Side-chain swaps in a minibinder against a cupin domain protein

The target was a cupin domain protein.

Target sequence: MANTTVLNAGPWQDLHQHVFEHGPTKAPGKLFVKEALGATGCEMSLNKLPAGAAYPFTHRHQQNEELYVVVSGSGEFYADGQLFPLSEGTVLRVAPAGVRSIKAGDEADLCFLCIQAAAGTLTGGTITDGEMVDASFAWPTATAQA

Starting binder sequence: MKKKYTKEEKERKFEEAKEKIIKYKEEEGKDPGDFSFLVLDERPFTAEQREKLHELYNELMAIVMN

In silico complex, binder last:
Amino acid sequence: MANTTVLNAGPWQDLHQHVFEHGPTKAPGKLFVKEALGATGCEMSLNKLPAGAAYPFTHRHQQNEELYVVVSGSGEFYADGQLFPLSEGTVLRVAPAGVRSIKAGDEADLCFLCIQAAAGTLTGGTITDGEMVDASFAWPTATAQA
Amino acid sequence: MKKKYTKEEKERKFEEAKEKIIKYKEEEGKDPGDFSFLVLDERPFTAEQREKLHELYNELMAIVMN
């Protein structure tokens, strides 16, 4: 019953070594973290689209909204007949019904996070769900035997 | 309302849909390369070819998400 689980995905330049598998299908450069972390409130994937590559399809969700966060590279996001330019630090939200797709530009890989959560379920937010616990905290230092 | 495929039906239908994509690329004189069900390098294809590939990938993804 640990409160913390850590996953080290490695550097983004090597993300292609993570291969998402679903039945007979394989997709390099896609890593889902929910199961590995034991997360219950959201899902997240780390994604890398090689330069020039695109999702050649559109889809939507039944209940989950998604946030897309561009970590590096550039590209375009399609939603409901519109195109949105993507660059480092672009963040966008897609409601479940949004018909969406994404592609990388021709010159660099597009690296992004995709975060899913059931739309309409977050309560609180920002810092107001937080509480102070240890007024005497100091960052631990390495101890050496004397 | 939605009919679910068995595991065997899903695998067979997936391989059929994948083969259509590979065959279309070959018929258009392109190297099919390594297959990915999520990712297509669109650079070698014309707009008309991309439209056909998107149709084929939509069929494949409907099976994957079944």
């Amino acid at each position: 019953m640990a409160n913390t689980t850590v996953l080290n995905a490695g550097p983004w330049q090597d993300l292609h070594q993570h291969v998402f598998e679903h039945g007979p299908t394989k997709a390099p450069g896609k890593l889902f973290v929910k199961e590995a972390l034991g997360a219950t409130g959201c899902e997240m994937s780390l994604n890398k689209l090689p330069a020039g590559a695109a999702y050649p399809f559109t889809h939507r969700h039944q209940q989950n909204e998604e946030l897309y966060v561009v970590v590096s590279g550039s590209g375009e996001f399609y939603a409901d007949g519109q195109l949105f330019p993507l660059s480092e630090g672009t963040v966008l939200r897609v409601a479940p019904a949004g018909v969406r797709s994404i592609k990388a530009g021709d010159e660099a890989d597009l690296c992004f996070l995709c975060i899913q959560a059931a739309a309409g379920t977050l309560t609180g937010g920002t810092i107001t769900d937080g509480e102070m616990v240890d007024a005497s905290f100091a960052w631990p230092t390495a101890t050496a035997q004397a | 309302m939605k009919k679910k495929y068995t595991k065997e039906e899903k695998e067979r239908k997936f391989e059929e849909a994948k083969e259509k994509i590979i065959k279309y690329k070959e018929e258009e004189g392109k190297d099919p390369g390594d297959f990915s069900f999520l990712v297509l390098d669109e650079r070698p294809f014309t707009a008309e070819q991309r439209e056909k590939l998107h149709e084929l990938y939509n069929e494949l993804m409907a099976i994957v998400m079944n």

All structures and binding effects described here were computed, not measured.

Trial 1. The binder's loop took two swaps, E to K at position 42 and R to W at position 43. Predicted affinity fell sharply relative to the starting design, which remained the reference, the best design so far. Binder E42 had formed a backbone hydrogen bond with target G52, and R43 had bonded to the backbone of target A51. The variant could not be placed reliably, so neither swap could be singled out.

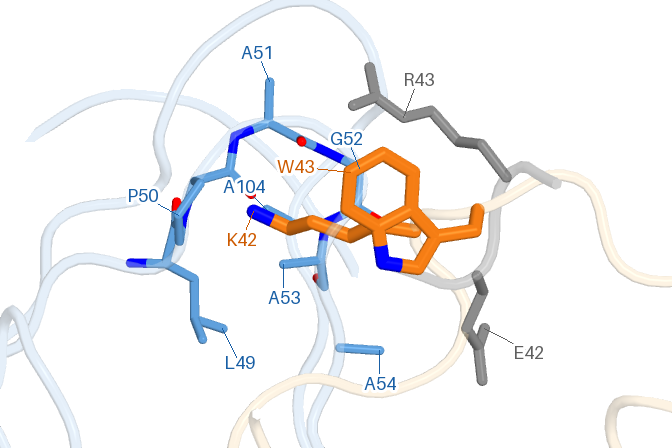
E to K at position 42 and R to W at position 43, overlaid on the reference pose near target A51 and G52, with old side chains gray, new ones orange and target residues blue. Here and below, any dashes link polar atoms that lie close in one sampled model; a bond that most other predictions lack is treated as absent in the text.

Trial 2. With F to L at position 37, E to M at position 42 and R to N at position 43 in the loop, plus V to N at position 64 in helix 2, the predicted association seemed to hold. Binder L37 kept only target T25, and N43 lost the bond to target A51, while M42 added packing against target P56 and K103. Position 64 stayed marginal. Gains may have offset losses, and the reference was kept.

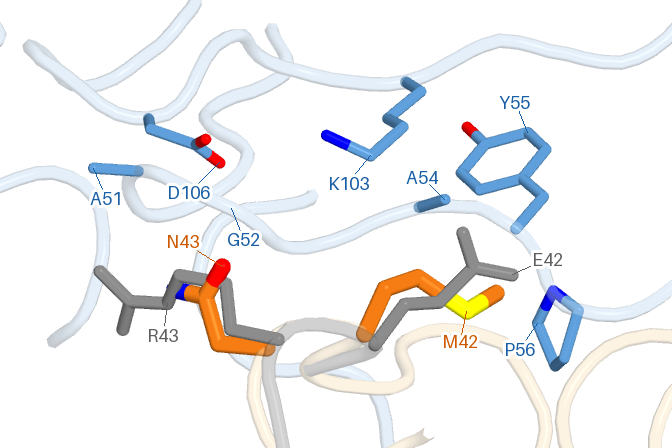
E to M at position 42 and R to N at position 43, with target A51, G52, P56, K103 and D106.

Trial 3. A variant with F to P at position 37 and R to Y at position 43, both in the loop, was built from the reference. It was predicted to be the weaker binder and was dropped. Binder F37 had lain against target F20, T25, K26 and A27, and R43 against target G52 and D106. Without a dependable pose for the variant, the cause stayed unresolved.

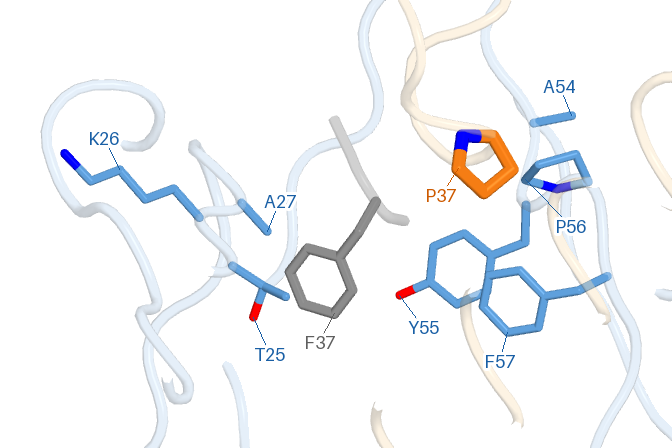
F to P at position 37, overlaid on the reference pose near target T25, K26 and A27.

Trial 4. When R to F at position 50 in helix 2 was modeled, the complex was stabilized. The arginine had made no lasting contact, whereas the phenylalanine rested on target P56, plausibly because aromatic rings pack well against proline. Binder H54 shifted from target P56 to F57, and binder E42 gained a salt bridge with target K103. This variant became the reference.

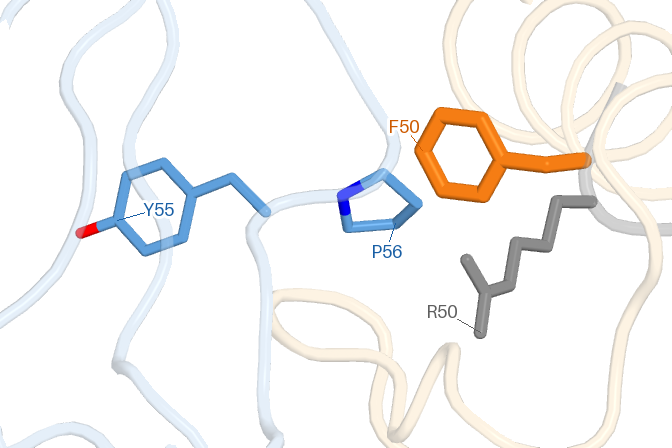
R to F at position 50, with target Y55 and P56.

Trial 5. For the variant with E to V at loop position 42, predicted affinity rose, and the swap was carried forward. Valine gave up the salt bridge but packed against target K103 and made a backbone hydrogen bond with target G52. Binder R43 gained a bond to the backbone of target D106. A beta-branched side chain favors an extended backbone, which may have helped the loop pair with the target.

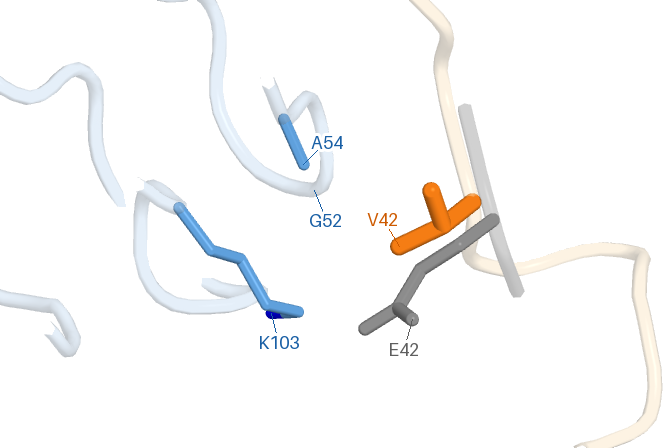
E to V at position 42, with target G52, A54 and K103.

Trial 6. With V to I at position 42, the modeled association seemed unchanged. Isoleucine, also beta-branched, preserved the contacts with target G52 and K103 and reached target A54. Its extra carbon brought no clear benefit, so valine stayed.

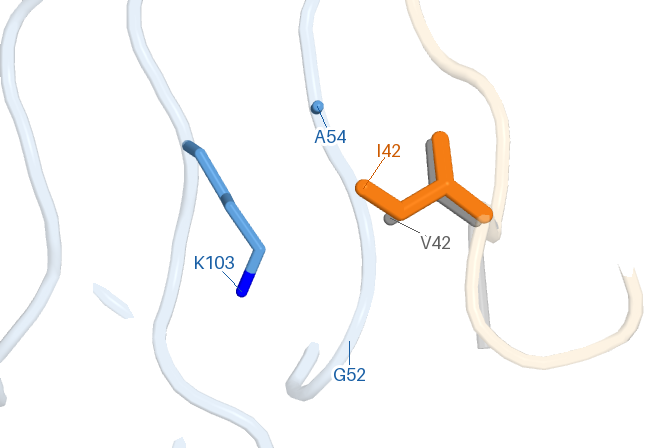
V to I at position 42, with target G52, A54 and K103.

Trial 7. Built from the reference with H to V at position 54 in helix 2, this variant was predicted to be much the weaker binder. Histidine had packed against target F57 and T58 and hydrogen-bonded to T58, while valine only grazed target P56. It probably lacked both the reach and the polarity needed here. Binder V42, R43 and N58 also lost contacts, and histidine was retained.

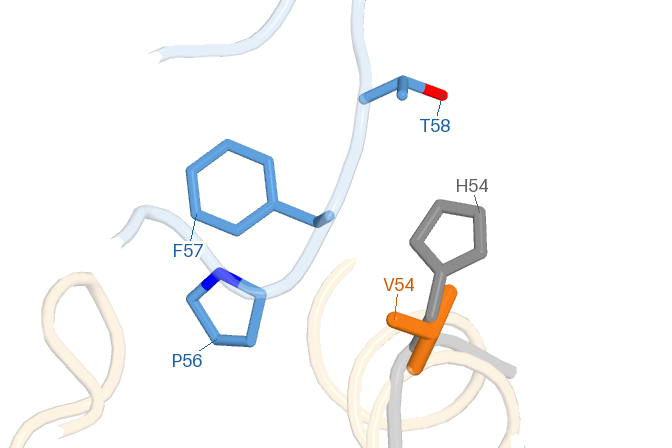
H to V at position 54, with target P56, F57 and T58.

Trial 8. When F to M at position 50 was modeled, the complex was destabilized. Methionine did not maintain the contact with target P56, binder H54 lost its hold on target T58, and binder N58 left target F57. A flexible hydrophobic chain apparently could not stand in for the ring, and the reference was unchanged.

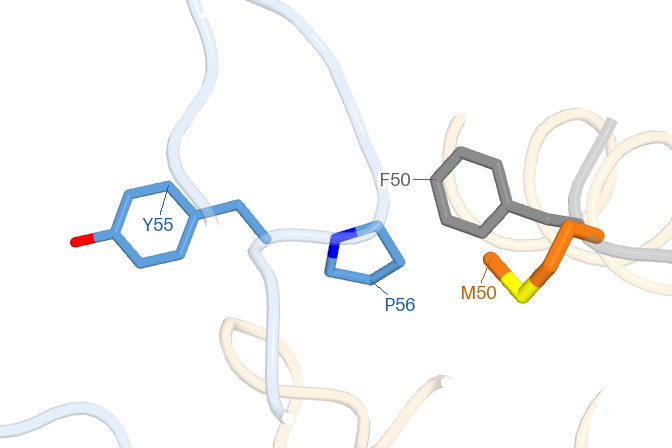
F to M at position 50, with target Y55 and P56.

Trial 9. For R to D at loop position 43, predicted affinity fell steeply. Arginine had hydrogen-bonded to the backbone of target A51 and D106. Aspartate lost those bonds and put a negative charge beside the acidic D106, so repulsion probably compounded the loss. Arginine was kept.

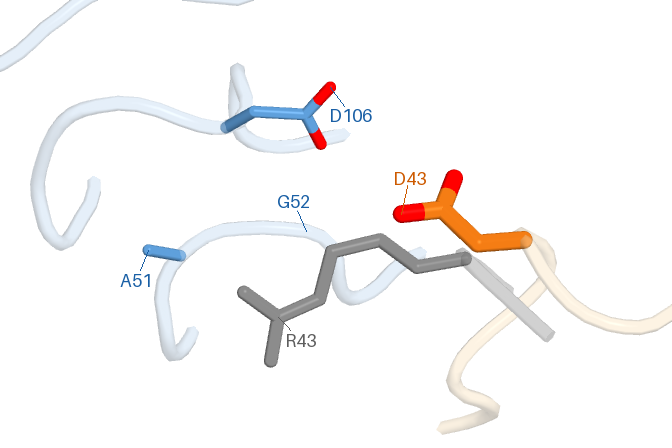
R to D at position 43, with target A51, G52 and D106.

Trial 10. With L to I at loop position 40, the computed association seemed to hold. Both residues made a backbone hydrogen bond with target A54 and leaned on target P56, suggesting that either aliphatic shape fitted. Added packing by binder V39 and V42 made no evident difference, and leucine stayed.

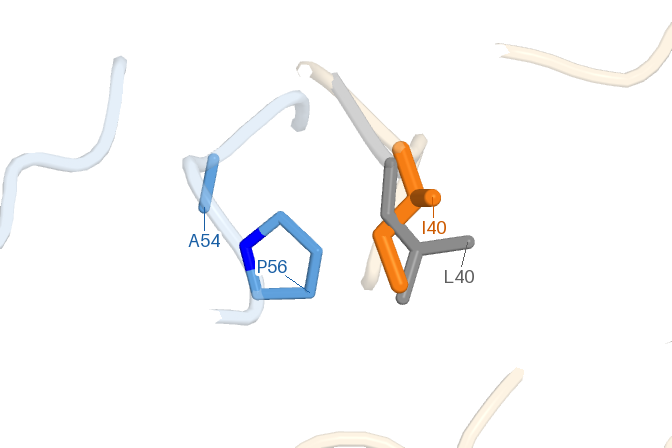
L to I at position 40, with target A54 and P56.

Trial 11. A variant with F to Q at position 50 was built from the reference. It was predicted to bind far more weakly and was discarded. Glutamine lost the packing on target P56, and binder N58 lost its contacts with target F57 and T58. Taken with arginine and methionine, this suggested that the ring both covered the proline and steadied helix 2 against the target.

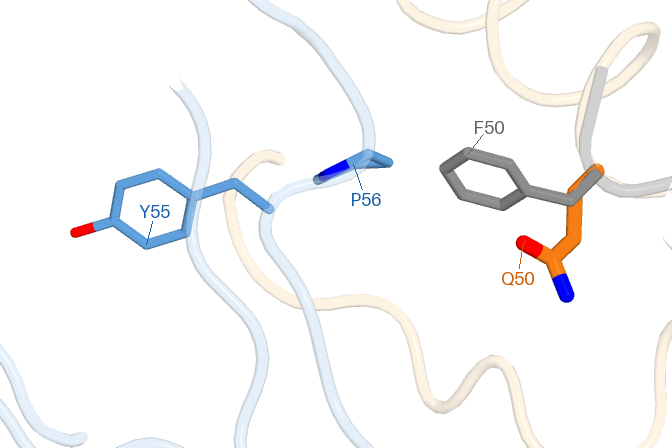
F to Q at position 50, with target Y55 and P56.

Trial 12. When F to P at loop position 37 was modeled alone, the complex was stabilized, giving a new reference. The contacts did not explain this, since phenylalanine had touched target F20, T25 and K26 and proline touched only T25. Proline may have stiffened the loop in a useful shape. The loss in trial 3 therefore probably reflected the accompanying swap at position 43 or the earlier background.

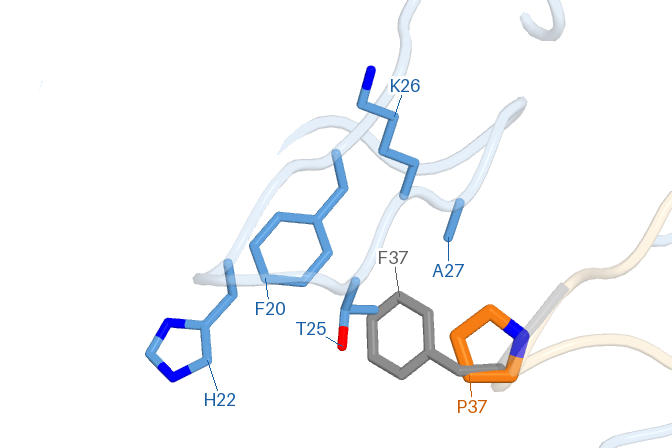
F to P at position 37, with target F20, T25 and K26.

Trial 13. For the loop variant with S to N at position 36 and L to F at position 38, predicted affinity rose. Serine had only brushed target K26, whereas asparagine lay against target A27 and P28. Phenylalanine kept leucine's contacts with target F20, A27 and F57, lost T25, and added K30 and Y55. The ring may have filled this aromatic patch better, but neither swap was tested alone. Both were carried forward.

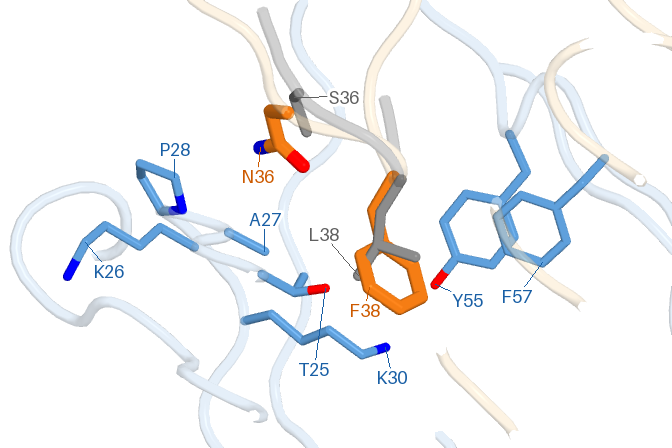
S to N at position 36 and L to F at position 38, with target A27, P28, K30, Y55 and F57.

Trial 14. With L to F at position 40, D to N at position 41 and R to H at position 43 in the loop, plus L to F at position 53 in helix 2, the predicted association seemed to deteriorate severely. Binder L40 and R43 had hydrogen-bonded to the target's backbone, while D41 and L53 had been peripheral. No trustworthy pose emerged to show which swaps mattered, and the reference stood.

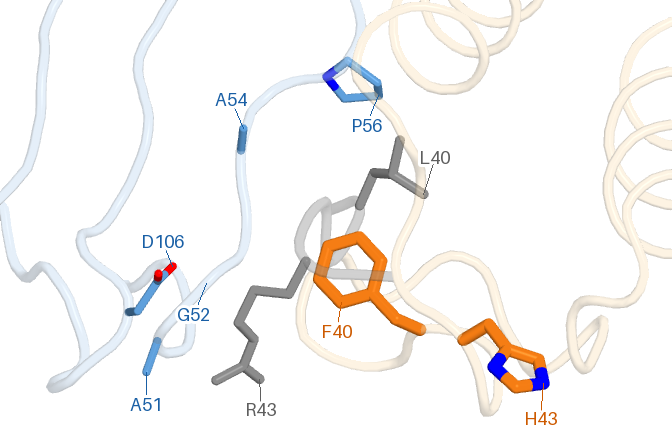
L to F at position 40 and R to H at position 43, overlaid on the reference pose near target A51, A54, P56 and D106.

Trial 15. Built from the reference with F to W at position 14 in helix 1, this variant was predicted to be neither stronger nor weaker. Tryptophan kept the packing against target P24 and T25 and added a hydrogen bond to T25. That bond may have merely replaced one with water. The swap was not adopted.

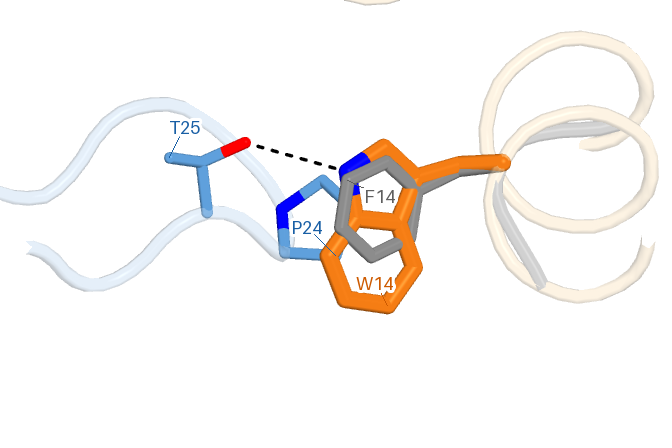
F to W at position 14, with target P24 and T25.

Trial 16. When F to Y at position 14 was modeled, the stability of the complex was essentially unaffected. Tyrosine stayed against target P24 but lost T25. All three aromatic residues reached P24, which may have been enough here, and the reference was kept.

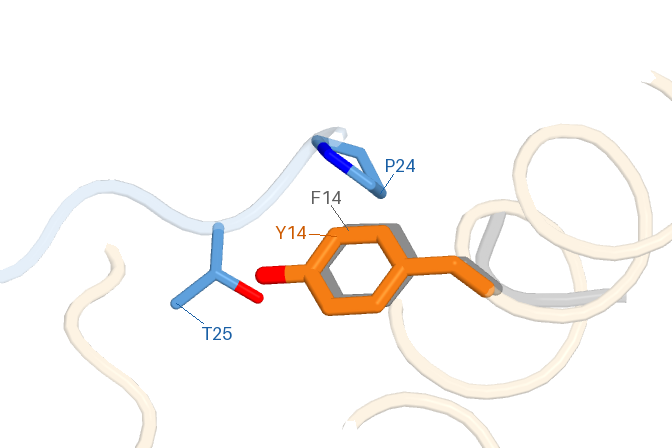
F to Y at position 14, with target P24 and T25.

Trial 17. This variant combined Y to L at position 5 and V to A at position 39, both in loops, with F to Y at position 14 and K to I at position 25 in helix 1. Predicted affinity rose, and it became the reference. Binder positions 5 and 25 had no persistent target contact before or after, and tyrosine at position 14 had been neutral alone. Binder A39 only skimmed target P50, where valine had packed, while binder F38 gained target T25. The contacts offered no clear explanation, and no single swap could be credited.

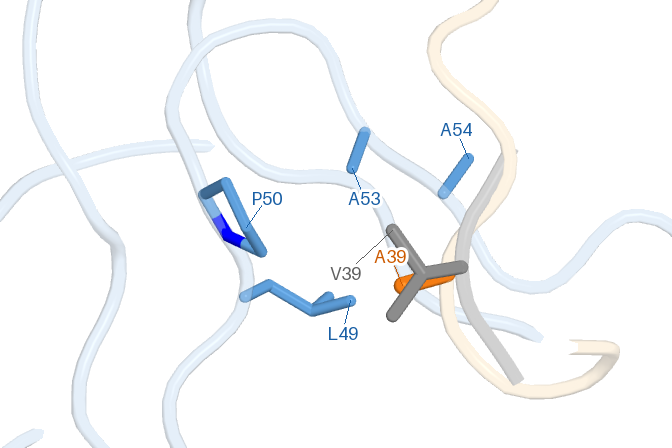
V to A at position 39, with target L49, P50, A53 and A54.

Trial 18. With Y to I at position 57 in helix 2, the modeled association seemed to deteriorate greatly. Isoleucine still met target P56 and added F57, but binder H54 traded its bond to target T58 for one to the P56 backbone, and binder M65 lost target H59. Replacing a flat ring with a branched chain may have shifted how the helix sat. Tyrosine was retained.

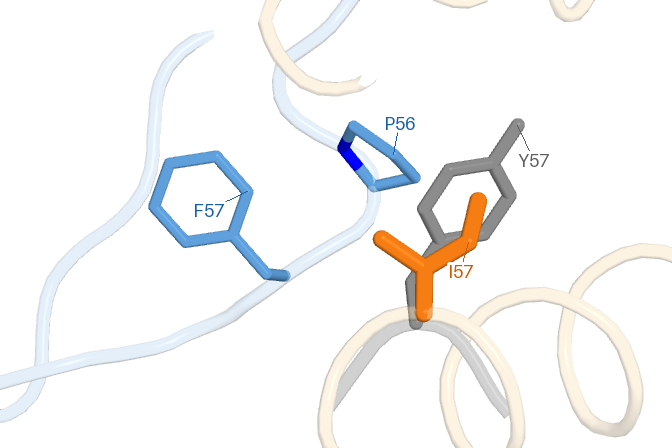
Y to I at position 57, with target P56 and F57.

The best design overall came from trial 17 and also carried the swaps from trials 4, 5, 12 and 13. It was predicted to bind far better than the starting design, and its interface was modeled with confidence.

Final binder sequence: MKKKLTKEEKERKYEEAKEKIIKYIEEEGKDPGDFNPFALDVRPFTAEQFEKLHELYNELMAIVMN

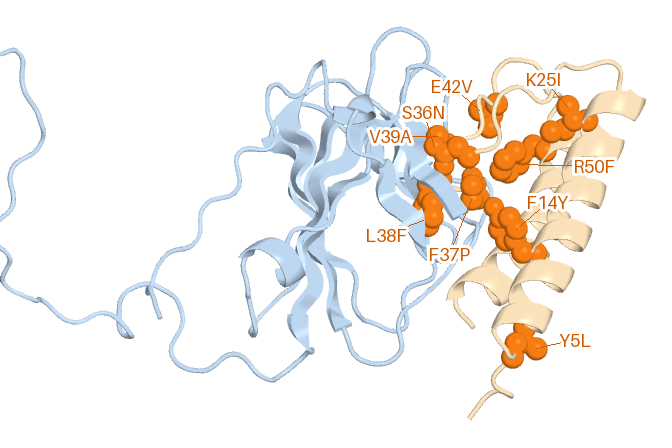
The final complex, with the target pale blue, the binder pale orange and side chains that differ from the start as orange spheres.

The predictions favored a binder whose helix 2 covered target P56, F57 and T58. That meant aromatic rings at binder positions 50 and 57 against the proline, and histidine at position 54 within hydrogen-bonding reach of the threonine, with binder N58 and M61 packed alongside. They disfavored methionine, glutamine or arginine at position 50, valine at 54 and isoleucine at 57.

In the binder's loop, the predictions favored backbone pairing with target A54 and G52, through leucine or isoleucine at position 40 and valine or isoleucine at 42. Arginine suited position 43, where aspartate beside target D106 was strongly disfavored, although asparagine was tolerated in one early combination. Proline was favored at position 37, as was the pair of N36 and F38, with the ring among target F20, Y55 and F57. Binder position 14 accepted every aromatic residue tried, and an extra hydrogen bond there brought no predicted gain.